Mutating a helical minibinder against a Brucellaceae DUF3168 protein

The target is a DUF3168 domain-containing protein from Brucellaceae: MHLRYQILEKLKADLQPFIVTKNGRVSLMRARAIEQEDMPFFTIIHTGETSTPDGVILDEVTNQELARINRRLLVNVIIQFKGRSDPQREFDELAELVEQAIPPSHLGGLVIDIIPTASEMFIDPQTAQSLGSGRVVFEVSYRTFAGIPDRAA

The starting design is an 89-residue minibinder: SPELKRQAYIDYFLAATLLSAYKDANSKRARRKLADRIRDYFEEMADLLEEDGDDNDATKEIRSRIKDLLEEFEAVVAAAEAADDDDDN

Predicted starting complex, target first:
């Protein structure tokens, strides 16, 4: 499996215990319809990756000198939620849980770094619960050898 | 339809993320690929809002946000293409 999908699976696994207190759901798949009883609903999607060369390094697994690639992956944690009486507070509590679940780390060796880089929300005040959509964006830096995208380098 | 508006906001978030990647991209080829993907999201947003058909304050708000993002995208692309045209020497 490509390392960036392994990264998404790890982020989902790390988020799940934090959102239990809000009876939340988390998915790596964009849902076509989300019922209010399934909110707060978290979707983890990557939308862009850029890469740059990082020289030729000995890969000790294959004993070959291989091109290494720095990869910068942008990941959205999209949050669909009930704003209730204080939508800003509801979103900020959910965003806090996301950032606590995904601290700067190496993700057990999958990545070099994870940094939150953006956060925003919107509410629909015309709905009875002030339904909202928001996001927390993470920049994930990781490396692979050229031709070997399924493990960290 | 609240569902269609939520889907349009997902496209909005993804297009905004791709625009951030566009601004940080270091090659003309990478920028072209990102711009094409951003345009696809704008087309999908337009289709979703047409299917939704609502004309209320929530729809006006999302249309306003999409318009602002599109204007930013067009300005950023125009500036990058002007700079690329100057780099031939």
């Amino acid at each position: 499996m490509h390392l960036r999908y392994q990264i998404l699976e790890k982020l989902k696994a790390d988020l799940q215990p934090f959102i239990v207190t809000k009876n939340g759901r988390v998915s790596l798949m964009r849902a076509r319809a989300i019922e209010q009883e399934d909110m707060p609903f978290f979707t983890i999607i990557h939308t862009g990756e850029t890469s740059t060369p990082d020289g030729v390094i000995l890969d000790e697994v294959t004993n070959q000198e291989l091109a290494r690639i720095n990869r910068r992956l942008l990941v959205n944690v999209i949050i669909q939620f009930k704003g209730r009486s204080d939508p800003q507070r509801e979103f900020d509590e959910l965003a806090e849980l996301v950032e606590q679940a995904i601290p700067p780390s190496h993700l057990g060796g999958l990545v070099i770094d994870i940094i939150p880089t953006a956060s925003e929300m919107f509410i629909d005040p015309q709905t009875a619960q002030s339904l909202g959509s928001g996001r927390v964006v993470f920049e994930v830096s990781y490396r692979t050898f050229a031709g070997i995208p399924d493990r960290a380098a | 339809s609240p569902e269609l508006k939520r889907q349009a906001y997902i496209d909005y978030f993804l297009a905004a993320t791709l625009l951030s990647a566009y601004k940080d991209a270091n090659s003309k080829r990478a920028r072209r690929k990102l711009a094409d993907r951003i345009r696809d999201y704008f087309e999908e947003m337009a289709d979703l809002l047409e299917e939704d058909g609502d004309d209320n304050d929530a729809t006006k708000e999302i249309r306003s946000r999409i318009k602002d993002l599109l204007e930013e995208f067009e300005a950023v692309v125009a500036a990058a293409e002007a700079a690329d045209d100057d780099d031939d020497n």

The site spans several target strands, including T47 to T52, L74, N76, I78 and S133 to R135, and the loops that carry R30 and F122. The binder lays its first helix across this surface, with its second and third helices also reaching the target. All structures are computed, and each effect reflects how a predicted interface is rated, with nothing measured. Each trial is compared with the current lead, the best design so far.

Trial 1 makes D11E, and the variant is predicted to be a far worse binder than the starting design. In the first helix, binder D11 forms a salt bridge with target R30. Glutamate keeps the charge and adds just one methylene, yet the variant cannot be placed reliably on the target, leaving no contacts to explain the drop. D11 stays.

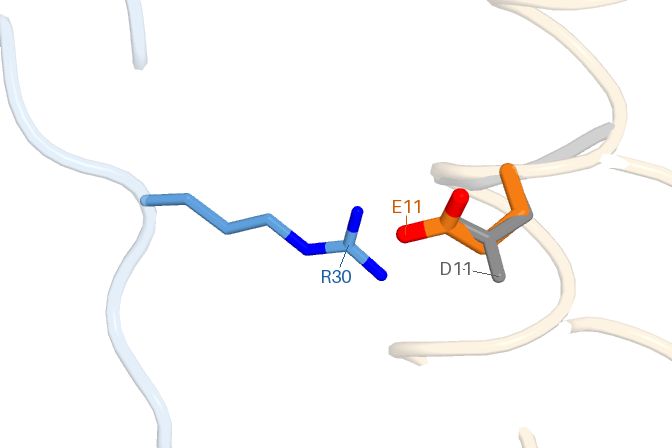
D11E beside target R30, overlaid on the earlier pose, with the old side chain gray, the new one orange and the target residue blue. Only one of the repeated predictions is pictured each time, with dashes for its possible hydrogen bonds; a bond that most other predictions lack is treated as absent in the text.

With D24S+L34F, in trial 2, the design is expected to outbind the current lead by a wide margin. Binder position 24, in the first helix, trades a salt bridge with target R72 for a glancing touch on T50. In the second helix, L34 has no consistent partner, whereas F34 rests against target G48 and T50. Glycine leaves a strand's backbone exposed, which may suit a broad, flat ring. Binder A21 also meets target G48, and binder N26 and R37 gain hydrogen bonds to the target's S51 backbone and T47, respectively. This trial cannot divide the credit, and both mutations are carried forward.

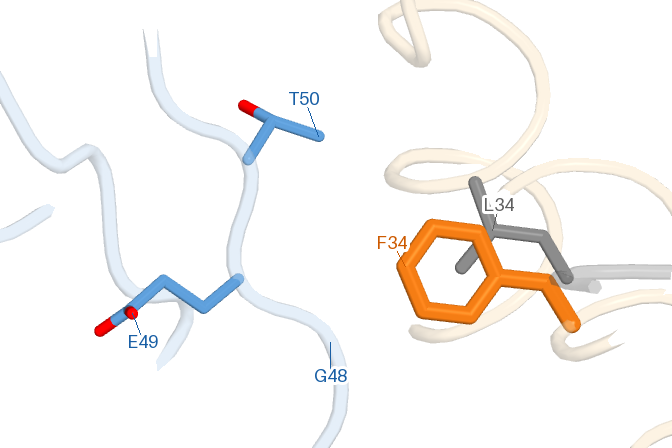
L34F with target G48, E49 and T50.

Trial 3 introduces Q7N, and the predicted outcome for binding is little change. Binder Q7, in the first helix, hydrogen bonds to target R30 and the backbone of A31. The shorter asparagine holds no lasting contact, and the binder adopts a different pose. That arrangement may compensate for the lost bonds, so a similar outcome need not mean a similar interface. The current lead keeps Q7.

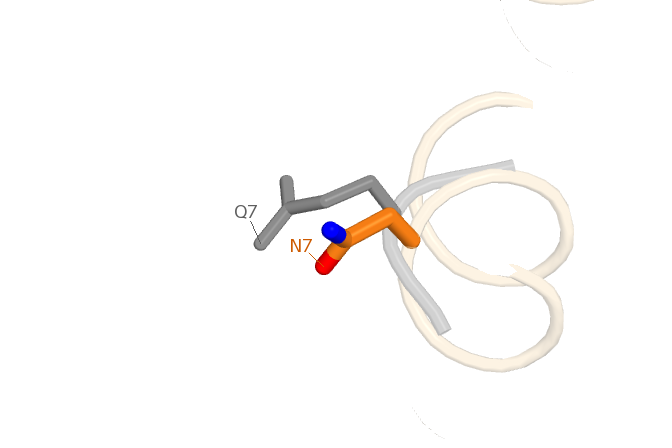
Q7N, with the old binder overlaid on the new pose and no target residue near enough to draw.

The takeaway for D11L+A21L, in trial 4, is that modelled binding deteriorates. In the first helix, L21 keeps alanine's contact with target G48 and extends to E49 and L74. However, L11 only grazes target R30 and cannot form a salt bridge, and binder Q7 loses its hydrogen bonds to that loop. The polar losses may outweigh the added packing, although neither mutation is tested alone. Both are dropped.

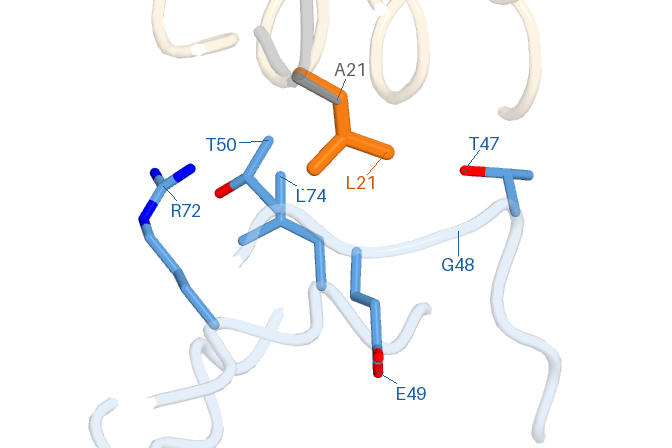
A21L among target T47 to T50, R72 and L74.

In trial 5, F13M greatly weakens predicted binding. Binder F13, midway along the first helix, lies against target I78, E120, F122, S133, G134 and R135. Methionine retains only G134 and R135, including the hydrogen bond from its own backbone to R135. It is still hydrophobic, but a slender, flexible chain probably cannot cover this patch as a ring does. F13 stays.

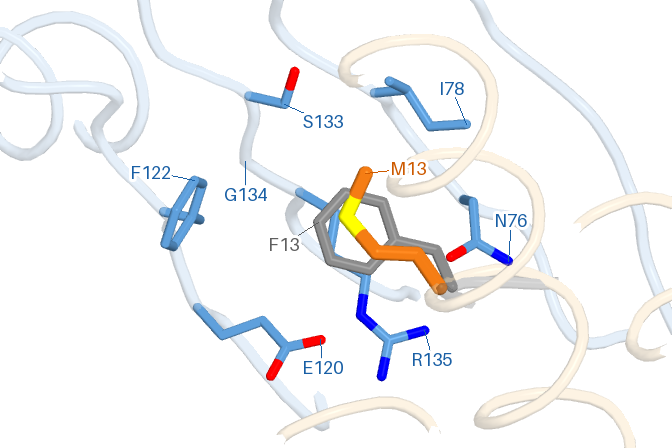
F13M with target I78, E120, F122 and S133 to R135.

Trial 6 tests F13T+N56H, which in the prediction looks like a far worse binder than the current lead. Beforehand, binder F13 covers the patch around target G134, and binder N56, in a loop, touches target Q126. Afterwards, no dependable binding arrangement emerges. Losing the ring is a plausible cause given trial 5, but H56 may contribute. Neither mutation is kept.

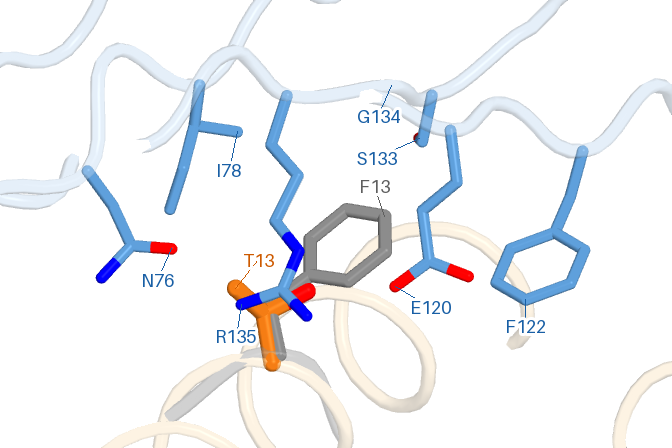
F13T overlaid on the earlier pose, near target I78, F122 and S133 to R135.

Carrying E61G, the binder of trial 7 is expected to track the current lead closely. Binder E61, in the third helix, leans on target F122, and glycine gives up that contact. The salt bridge from binder R65 to target E120 also goes, while binder R6 gains a hydrogen bond to the backbone of target I34. The glutamate seems dispensable in this design, but removing it brings no advantage, so E61 remains.

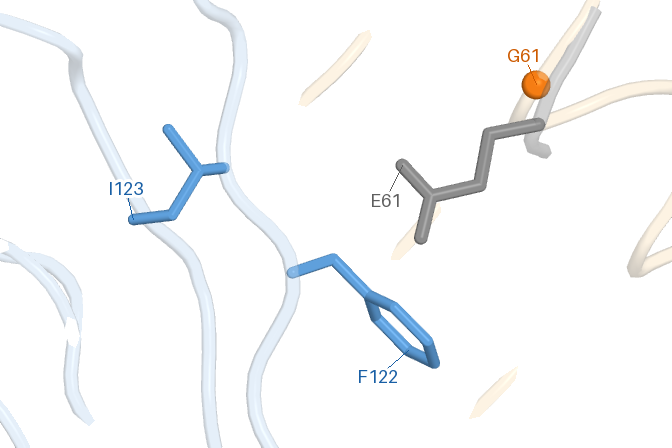
E61G beside target F122 and I123.

Trial 8 introduces Y9Q, and the computed outcome for binding is an improvement. From the first helix, glutamine touches target F122 and S133 just as tyrosine does. The gains appear nearby: binder K5 forms a salt bridge with target D124, and binder E61 meets target I123 and hydrogen bonds to its backbone. Some contacts lapse, including that of binder A21 with target G48. A slimmer side chain may let the binder settle closer to the target's F122 loop. Y9Q joins the current lead.

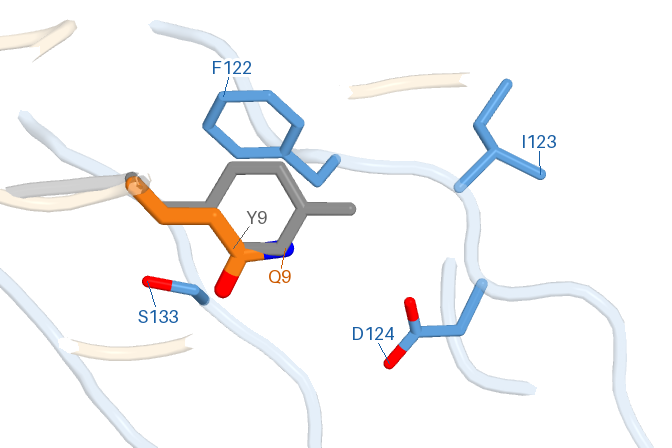
Y9Q with target F122, I123, D124 and S133.

For F34L, in trial 9, the takeaway is that predicted binding declines. Restoring the binder's leucine removes the ring's contact with target T50. Binder S24 also loses the hydrogen bond it makes to target R72 in the current lead. This reversal isolates one half of trial 2 and supports a contribution from F34, while leaving the value of D24S open. F34 is retained.

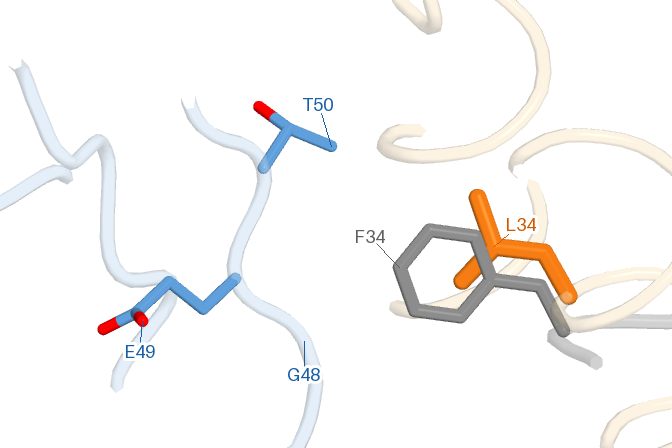
F34L with target G48, E49 and T50.

In trial 10, Q7W+D57V sharply weakens modelled binding. Binder Q7 hydrogen bonds to target R30 and the backbones of A31 and R32, while binder D57, in a loop, brushes target P125. Neither replacement keeps a consistent contact. The pose shifts, and binder E3, K5 and R6 lose their contacts with target A33, D124 and Q80, respectively. Since Q7N sheds its hydrogen bonds at little cost, tryptophan's bulk or the change at 57 may be responsible. The pair is discarded.

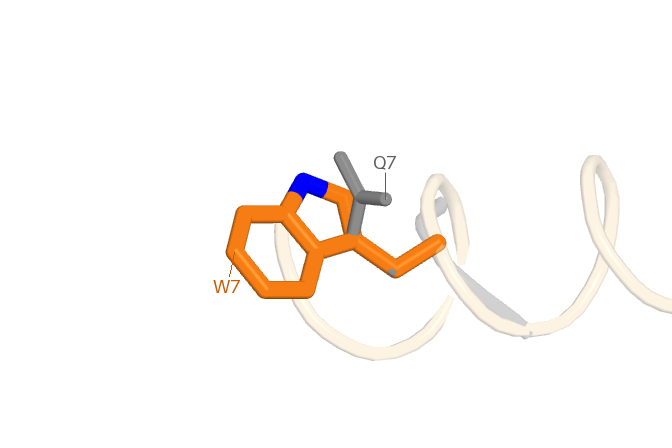
Q7W, with the old binder overlaid on the new pose and no target residue within drawing range.

Trial 11 makes E44L+I62A, a variant predicted to be a much poorer binder than the current lead. Binder E44, in the second helix, forms a salt bridge with target R30, and binder I62, in the third, sits against target F122. The mutations remove a charge at one loop and hydrophobic bulk at the other, and the binder's placement becomes uncertain. Either loss could matter, and both original residues stay.

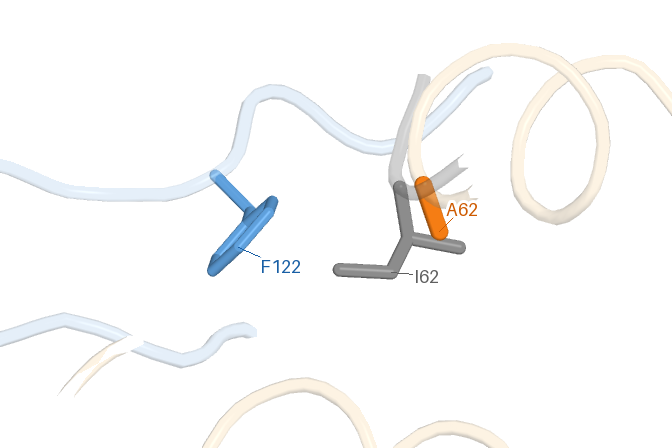
I62A overlaid on the earlier pose, beside target F122.

With E61K, in trial 12, the binder is expected to fall far short of the current lead. Binder E61 now touches target F122 and I123 and lies close to the like-charged D124, so a positive residue might seem a natural fit. Yet lysine finds no regular partner, the pose shifts, and the link from binder K5 to target D124 breaks, as does that from binder R37 to target T47. Glycine is tolerated here, albeit before Y9Q, which suggests that the added positive charge may matter more than the missing glutamate. E61 is kept.

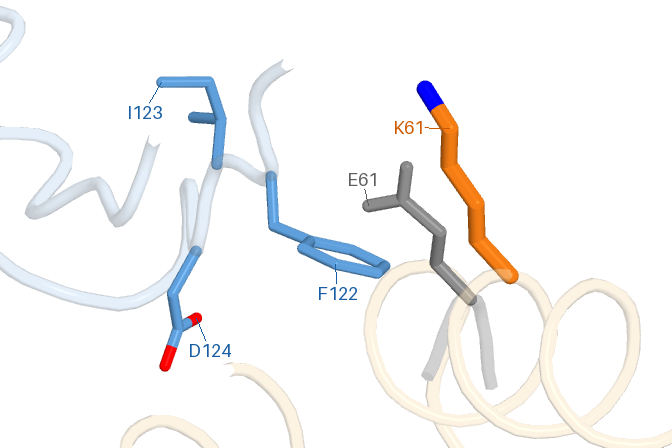
E61K with target F122, I123 and D124.

Trial 13 introduces Q9K+S20T, and the predicted outcome for binding is a steep decline. Both lie in the binder's first helix, where Q9 contacts target F122 and S133 and S20 just reaches target L74. The variant has no trustworthy placement. Lysine might disturb the pairing of binder K5 with target D124, or the branched threonine might suit the helix poorly, but the trial cannot separate these ideas. Neither is adopted.

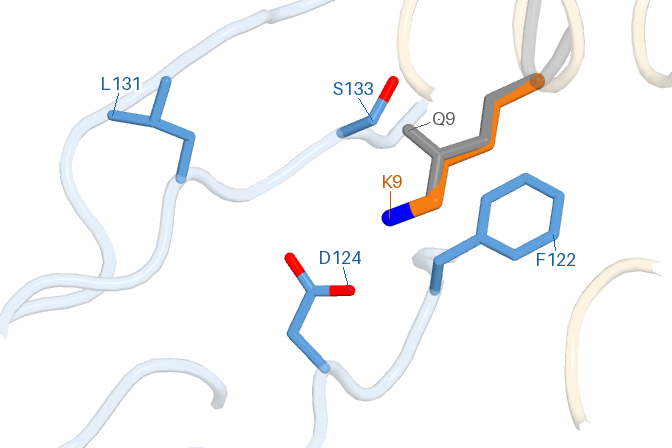
Q9K overlaid on the earlier pose, near target F122, D124, L131 and S133.

The takeaway for R6S+F13V, in trial 14, is that computed binding deteriorates badly. Binder R6 lies against target Q80, and binder F13 spans the patch around target G134. With both side chains shortened, the prediction settles on no clear pose. Valine probably covers too little of the patch, though its share of the loss is unknown. The current lead stands.

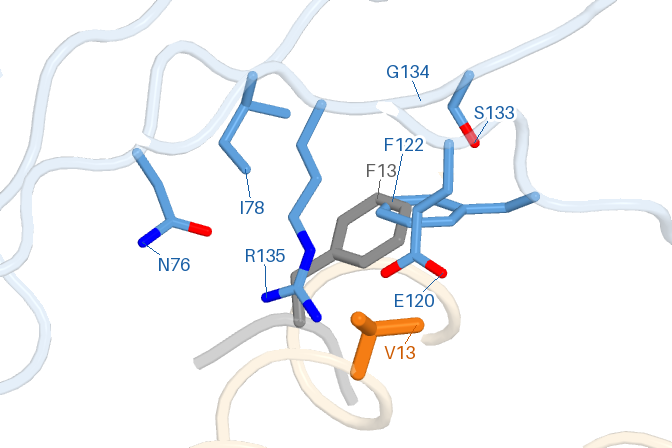
F13V with target I78, E120, F122 and S133 to R135.

In trial 15, Y12Q+F13A greatly weakens predicted binding. These neighboring rings in the binder's first helix both touch target F122, and without them the binder cannot be positioned with any certainty. The result fits the other replacements of F13, but does not show whether Y12 matters by itself. Both mutations are dropped.

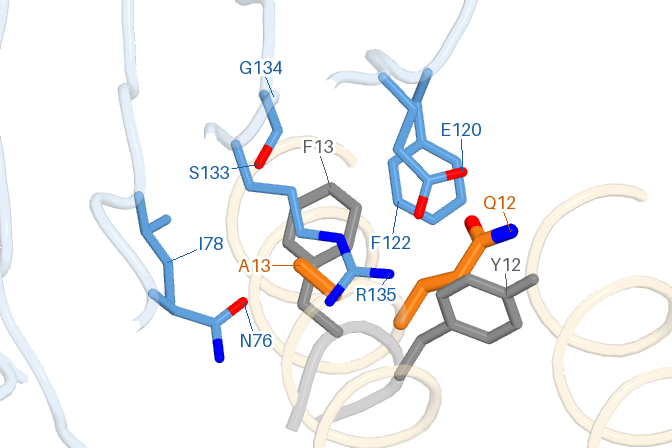
Y12Q+F13A overlaid on the earlier pose, near target I78, F122 and S133 to R135.

The best design overall carries Y9Q+D24S+L34F. Its interface is modelled with confidence, and it is predicted to bind far better than the start.

Its sequence is: SPELKRQAQIDYFLAATLLSAYKSANSKRARRKFADRIRDYFEEMADLLEEDGDDNDATKEIRSRIKDLLEEFEAVVAAAEAADDDDDN

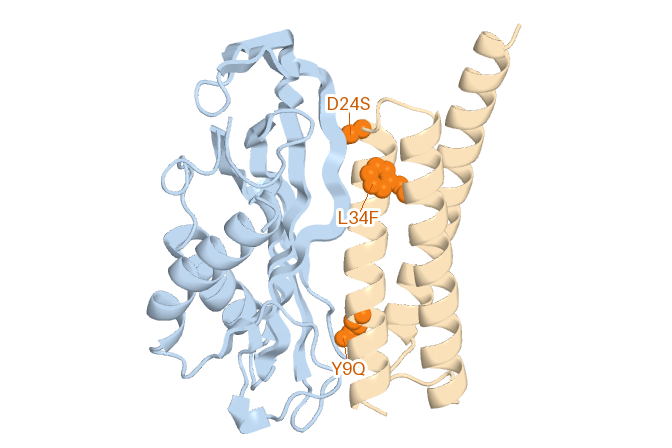
The final complex, with the target pale blue, the binder pale orange and the mutated side chains as orange spheres.

Against this target, the predictions favor aromatic rings over the strands: binder F13 on the patch around target G134, and binder F34 beside target T50. At binder position 9, next to target F122, they prefer glutamine to tyrosine. Serine at 24 accompanies these gains without being tested alone.

Around the rings, the favored design pairs binder D11 and E44 with target R30, binder K5 with target D124, and binder R65 with target E120, while binder Y12 and I62 meet target F122. Most of these roles are inferred from contacts or paired mutations. The predictions argue against removing either phenylalanine, lengthening D11 to glutamate or placing lysine at 61, while asparagine at 7 and glycine at 61 appear tolerated without benefit in the design where they are tried.